# Changing a minibinder against a GIY-YIG domain-containing protein

Target, a GIY-YIG domain-containing protein: MKHYSVYILECADGSLYTGYAVDVAQRFALHCSGKGAKYTRSHKPVRIVYQEELSDKPAAMQREWAIKHLTRKEKQELIQRGGTDVGTAQFSKRS

Starting binder: DYDYVIRFLERRARRFRRRTSDEAEDRFVQFMYDLIEEGLSIREIRRRLREYLEEIGLEDIMDD

A model of the two together, with the target as the first chain:
Amino acid sequence: MKHYSVYILECADGSLYTGYAVDVAQRFALHCSGKGAKYTRSHKPVRIVYQEELSDKPAAMQREWAIKHLTRKEKQELIQRGGTDVGTAQFSKRS
Amino acid sequence: DYDYVIRFLERRARRFRRRTSDEAEDRFVQFMYDLIEEGLSIREIRRRLREYLEEIGLEDIMDD
Repeated sequence: MKHYSVYILECADGSLYTGYAVDVAQRFALHCSGKGAKYTRSHKPVRIVYQEELSDKPAAMQREWAIKHLTRKEKQELIQRGGTDVGTAQFSKRS
Repeated sequence: DYDYVIRFLERRARRFRRRTSDEAEDRFVQFMYDLIEEGLSIREIRRRLREYLEEIGLEDIMDD
């Protein structure tokens, strides 16, 4: 059984890219070589700033979608937390 | 082997891009990498990729 993770990359221009993969380090290397996604071909990725393991592929896809729809501020708050899975609305208010 | 698979998939992604949006291309590329990460052979990847493309009417992308 493969474990999927959702991740966020910081790009050289300061922008953030969200994706999912089984092997985040390998996927990061593909992004760096221009083979990962359209966005990272024109926005050079520099590091992985967030990684969170999910139970299966549908969960990772749903989490990726949710993170993509966050504001930049919300993504930065998520990154500061280190991807801790909390499951409560109180956490988001007390960051 | 790995590099060959990546180049094979990249060629198909370029064909896909010309016929769809950037968002659709990224979803297709993600699907291709999902197949690689499942540990499938190139033969199995080709079969799965054809099935995906047939569902959306773009199976001719697999040719050549």

All structures and binding effects described here are computed predictions, not measurements.

## Alanine in place of Asp3, histidine of Glu10, arginine of Glu51, asparagine of Asp63

Of these binder residues, only Glu10 contacts the target, forming a salt bridge with its Lys35. Do the changes undermine what the starting design does well?

No, they are predicted to build on it, and this variant becomes the baseline. His10 rests against target Lys35 and hydrogen-bonds to its backbone. That may suit this loop better than a charge pair, though the other changes could contribute.

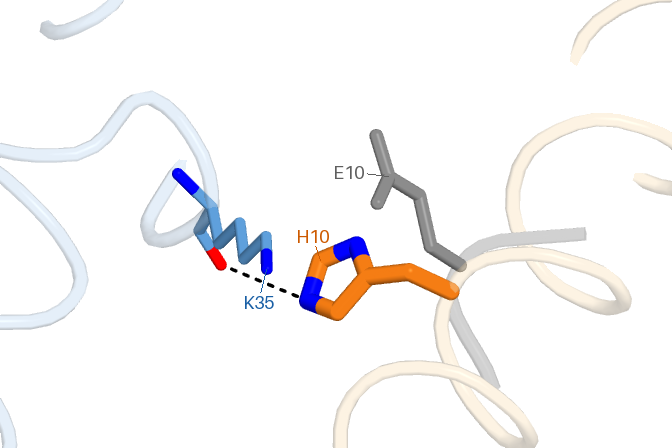
Histidine (orange) in place of Glu10 (gray), beside target Lys35 (blue). Here and below, any dashes link polar atoms that lie close in one sampled model; the text follows the consensus of the predictions, so the two can differ.

## Tryptophan in place of Phe8, leucine of Val29, arginine of Glu55

Val29, on the binder's second helix, grazes target Lys35 and Gly36; the others make no steady contact. Is this variant predicted to strengthen or weaken binding?

It is predicted to strengthen it, and becomes the baseline. Leu29 still only grazes the loop, while binder Asp34 trades target Tyr20 for Tyr4 and a salt bridge to Arg27. This rearrangement may help, but no single change can be credited.

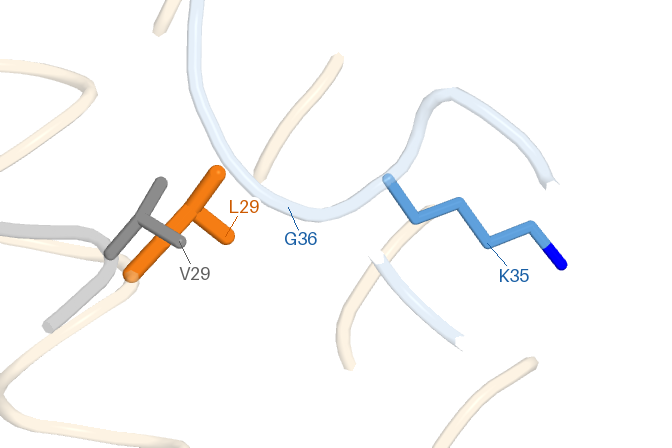
Leucine in place of Val29, near target Lys35 and Gly36.

## Glutamate in place of Ile6 and Asp26, tyrosine of Gln30

Ile6 touches target Leu30, Asp26 hydrogen-bonds to target Lys38's backbone, and Gln30 to target Arg27 and Tyr20's backbone. Is affinity likely to rise or fall?

Predicted affinity falls sharply, and no reliable bound arrangement emerges. Larger side chains may misalign those hydrogen bonds.

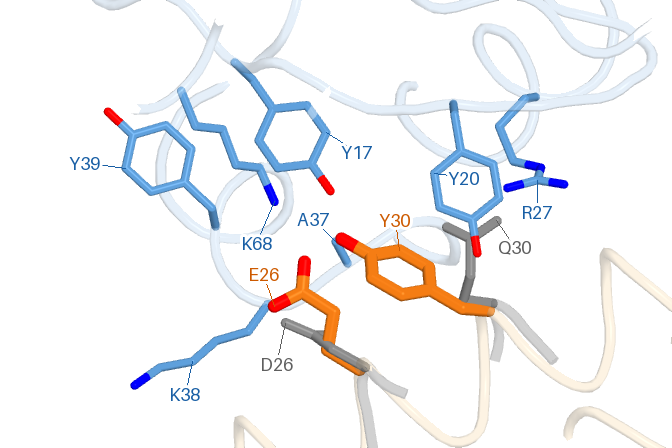
Tyrosine in place of Gln30 and glutamate of Asp26, overlaid on the baseline pose near target Tyr20, Arg27 and Lys38.

## Tyrosine in place of Ile6 and Glu37, glutamate of Tyr33, threonine of Asp34

Ile6 and Tyr33 lie against target Leu30, while Asp34 and Glu37 pair with target Arg27. Does this variant hold on as well as before?

No, its predicted hold is far weaker and its placement uncertain. Losing an aromatic contact and both of those salt bridges is a plausible cause.

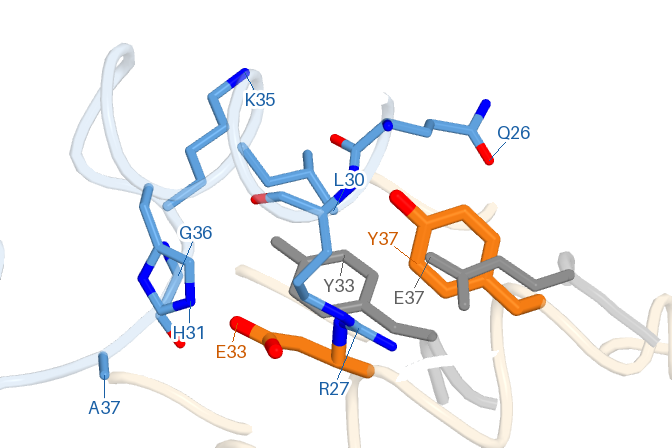
Tyrosine in place of Glu37 and glutamate of Tyr33, near target Arg27, Leu30 and Lys35.

## Aspartate in place of Ala3, phenylalanine of Trp8, glutamate of His10

These changes restore starting residues, and only His10 touches the target, at Lys35. Do they undermine the baseline?

Yes, predicted binding suffers greatly, even though Glu10 regains its salt bridge. Binder Gln30 loses its hydrogen bond to target Arg27, and binder Asp34 shifts from target Tyr4 to Tyr20. Such indirect effects may outweigh the restored charge pair.

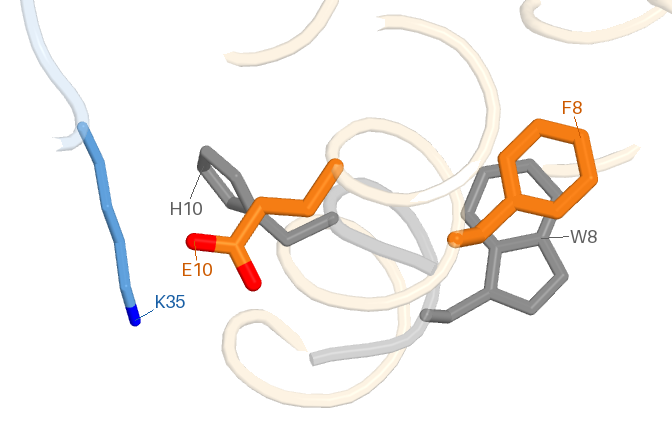
Glutamate in place of His10 and phenylalanine of Trp8, with target Lys35.

## Tyrosine in place of Gln30, isoleucine of Tyr33, tryptophan of Asp34 and Glu37

Each old residue contacts target Arg27 from the binder's second helix. Is binding predicted to strengthen or weaken?

It is predicted to weaken greatly, with no dependable docking. Bulky rings probably cannot replace the polar network around this arginine.

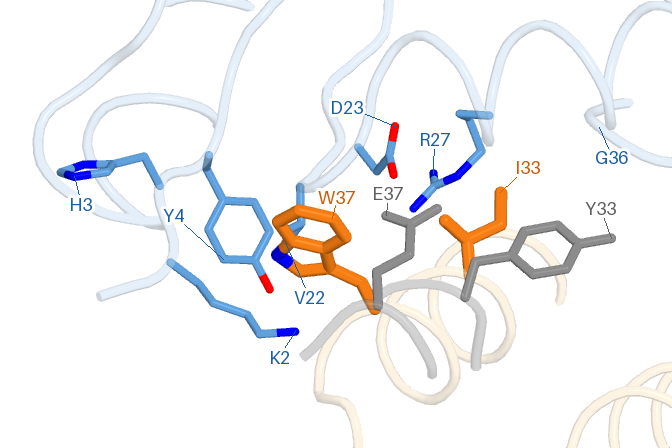
Tryptophan in place of Glu37 and isoleucine of Tyr33, overlaid on the baseline pose near target Val22, Asp23 and Arg27.

## Aspartate in place of Glu25, asparagine of Gln30, leucine of Ile61

Glu25 pairs with target Arg41, Gln30 links target Tyr20 and Arg27, and Ile61 has no steady contact. Is this variant likely to gain or lose affinity?

It is expected to lose heavily, and cannot be reliably placed. Asparagine keeps the amide but may be too short for Gln30's hydrogen bonds.

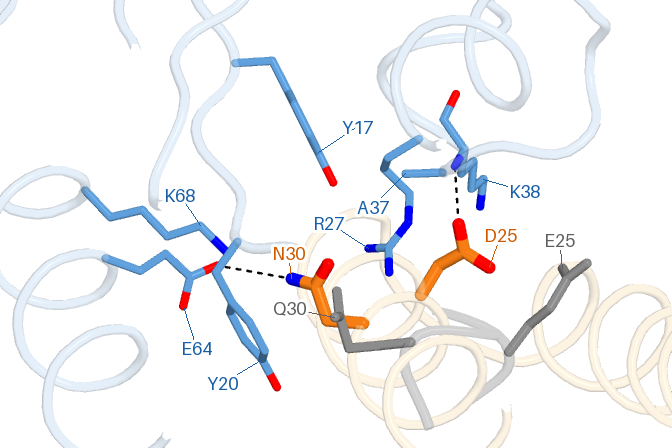
Asparagine in place of Gln30 and aspartate of Glu25, with target Tyr20, Arg27 and Lys38.

## Valine in place of Leu9, glutamine of Thr20

Neither of these first-helix residues steadily touches the target. Does the variant hold on as well as before?

Yes, about as well in the prediction, and the baseline stays unchanged. The replacements also lack steady contacts, which may explain the tolerance.

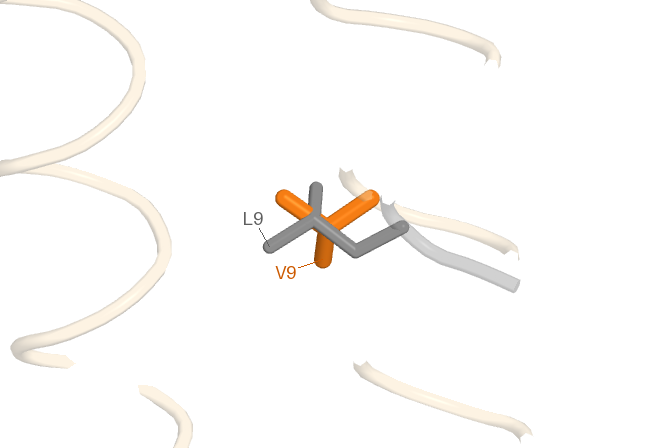
Valine in place of Leu9, with no target residue nearby.

## Glutamate in place of Tyr2, alanine of Asp26, methionine of Leu29, phenylalanine of Gln30

Tyr2 touches target Gln26, Leu29 brushes target Lys35, and Asp26 and Gln30 hydrogen-bond to the target's backbone. Do these changes undermine the baseline?

Yes, predicted binding is far worse, and the new contacts are uncertain. Alanine and phenylalanine side chains cannot hydrogen-bond as the old ones do, which probably contributes.

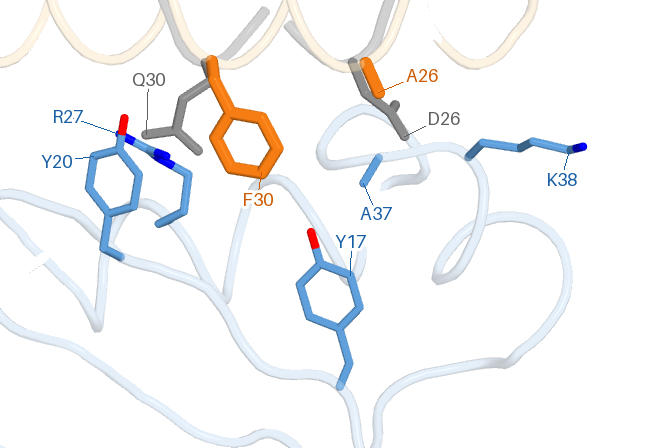
Phenylalanine in place of Gln30 and alanine of Asp26, overlaid on the baseline pose near target Tyr20, Arg27 and Lys38.

## Glutamine in place of Ile6, leucine of Arg17, asparagine of Asp26, arginine of Glu37

Ile6 touches target Leu30, Arg17 sits near target Arg41, Asp26 holds target Lys38's backbone, and Glu37 pairs with target Arg27. Is binding predicted to strengthen or weaken?

It is predicted to weaken severely, leaving no trustworthy pose. Repulsion between Arg37 and target Arg27 may outweigh any relief from removing Arg17's charge.

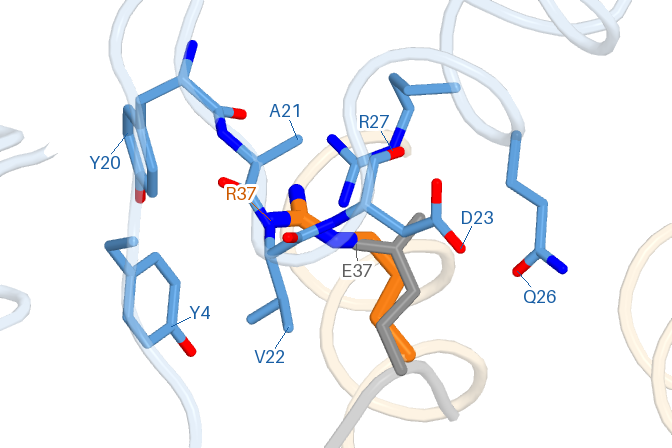
Arginine in place of Glu37, overlaid on the baseline pose near target Val22, Asp23 and Arg27.

## Serine in place of Asp26, alanine of Asp34

Asp26 meets target Ala37 and Lys38; Asp34 forms salt bridges with target Arg27 and Lys57. Is affinity likely to rise or fall?

Predicted affinity drops steeply, and the binder's position becomes unclear. This positively charged surface probably needs at least one of these carboxylates.

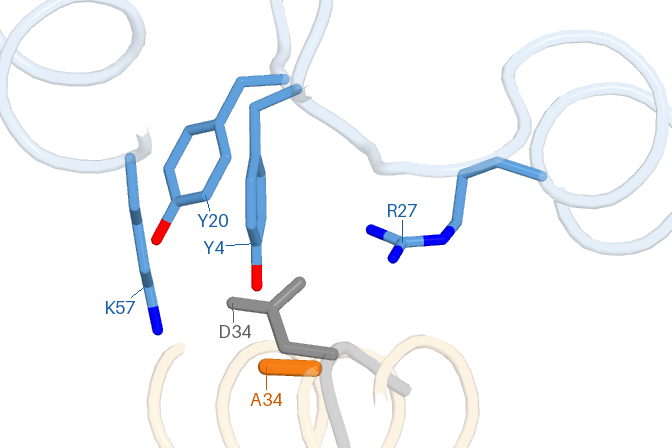
Alanine in place of Asp34, overlaid on the baseline pose near target Tyr4, Arg27 and Lys57.

## Leucine in place of Ile6, alanine of Glu25

Ile6 rests on target Leu30, and Glu25 forms a salt bridge with target Arg41. Does this variant hold on as well as before?

Yes, its predicted hold is even better, and it becomes the baseline. Leu6 only skims target Leu30 and Ala25 makes no steady contact, so the contacts do not explain the gain.

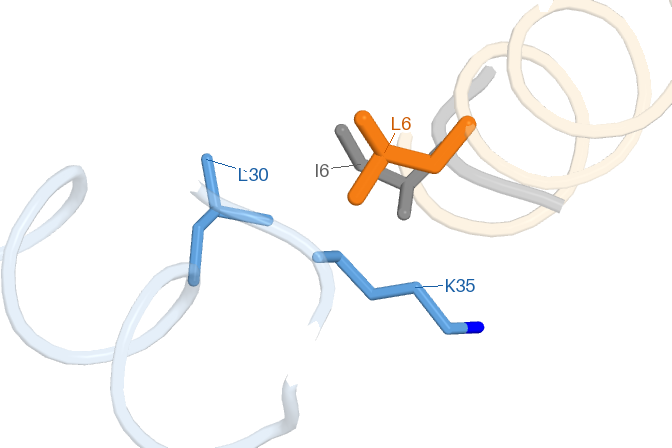
Leucine in place of Ile6, near target Leu30 and Lys35.

## Glutamate in place of His10 and Gln30, glutamine of Thr20, phenylalanine of Ile56

His10 touches target Lys35, and Gln30 bonds to target Tyr20 and Arg27; the others lack steady contacts. Do these changes undermine the baseline?

Yes, predicted binding is much poorer, with no settled pose. Unlike glutamine, charged glutamate cannot donate a side-chain hydrogen bond, which may matter beside the target's backbone. Glu10 could also contribute.

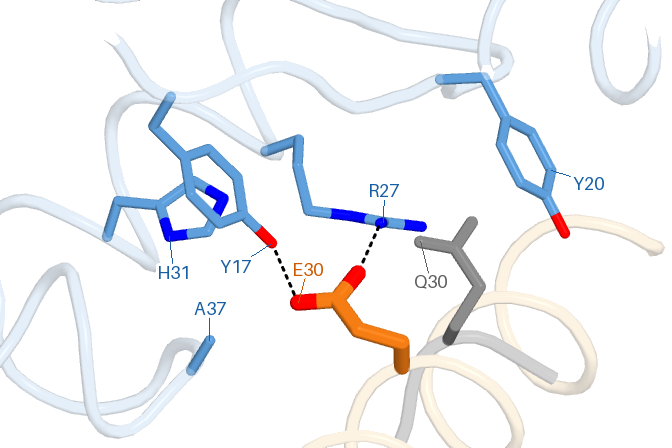
Glutamate in place of Gln30, near target Tyr20 and Arg27.

## Glutamine in place of Leu29 and Glu37

Leu29 brushes target Lys35, while Glu37 pairs with target Arg27 and bonds to the backbone of target Val22 and Asp23. Is binding predicted to strengthen or weaken?

It is predicted to weaken. Gln37 keeps those backbone bonds and Gln29 adds one to target Lys35, but target Arg27 loses its salt bridges to binder positions 34 and 37. The missing charge is the likely cost.

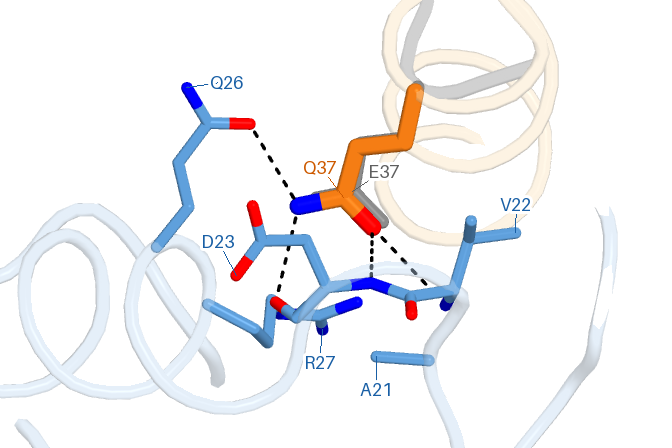
Glutamine in place of Glu37, near target Val22, Asp23 and Arg27.

## Leucine in place of Tyr2, tryptophan of Asp22 and Tyr33

Tyr2 hydrogen-bonds to target Gln26, Asp22 pairs with target Lys38, and Tyr33 bonds to target Lys35's backbone. Is this variant likely to gain or lose affinity?

A large loss is predicted, without a convincing bound structure. The replacements probably sacrifice these polar contacts, and Trp33 may fit poorly.

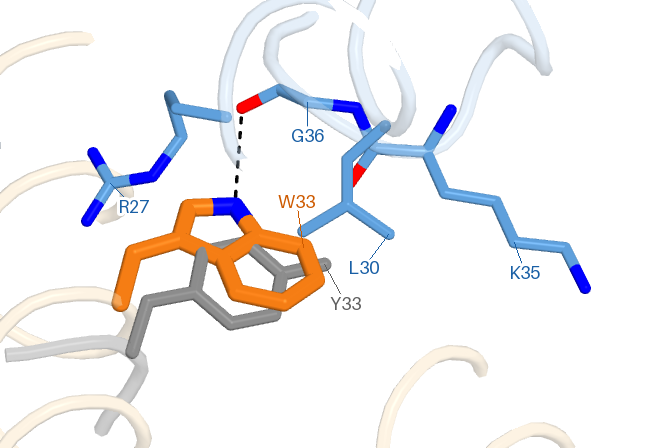
Tryptophan in place of Tyr33, near target Arg27, Leu30 and Lys35.

## Serine in place of Asp1, valine of Leu49

Neither the binder's terminal Asp1 nor its third-helix Leu49 steadily touches the target. Does this variant hold on as well as before?

Yes, it is predicted to hold better, and both changes are kept. Neither new residue makes steady contact, so any effect is presumably indirect.

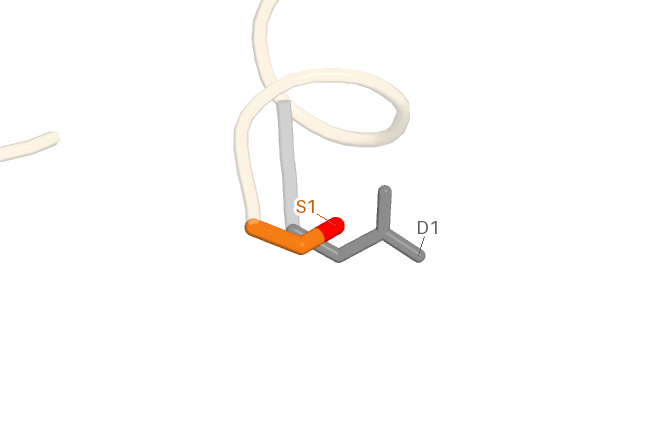
Serine in place of Asp1, with no target residue nearby.

## The resulting design and the target's preferences

That last variant is the best overall, with far better predicted binding than the start. It carries Ser1, Ala3, Leu6, Trp8, His10, Ala25, Leu29, Val49, Arg51, Arg55 and Asn63.

Final binder: SYAYVLRWLHRRARRFRRRTSDEAADRFLQFMYDLIEEGLSIREIRRRVRRYLERIGLEDIMND

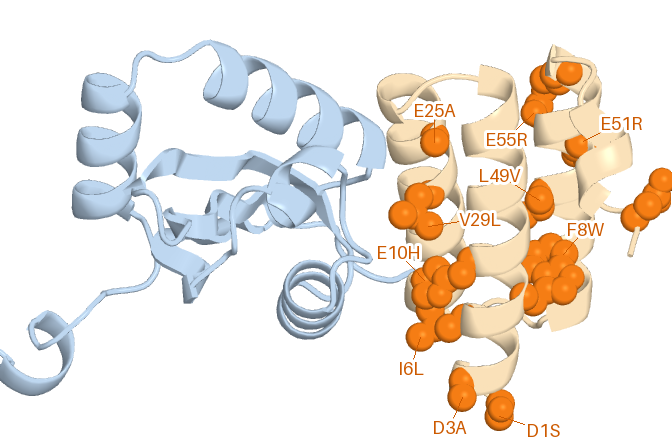
The final complex, with the target pale blue, the binder pale orange and changed side chains as orange spheres.

The predictions favor preserving the contact face of the binder's second helix. Acidic Asp34 and Glu37 pair with target Arg27, and Asp34 also with target Lys57. Gln30's amide links target Arg27 to target Tyr20's backbone, while the short acid Asp26 holds target Lys38's backbone. Tyr33 lays its ring against target Arg27 and Leu30 and hydrogen-bonds to target Lys35's backbone.

Around this core, the favored design sets Tyr2 against target Gln26, Leu6 against target Leu30, His10 against target Lys35 and Asp22 against target Lys38. The salt bridge to target Arg41 appears dispensable.

The predictions disfavor enlarging or shortening core side chains or altering their charge, although none of these changes is tested alone. Every predicted gain leaves the core residues intact and changes positions at the rim or away from the target.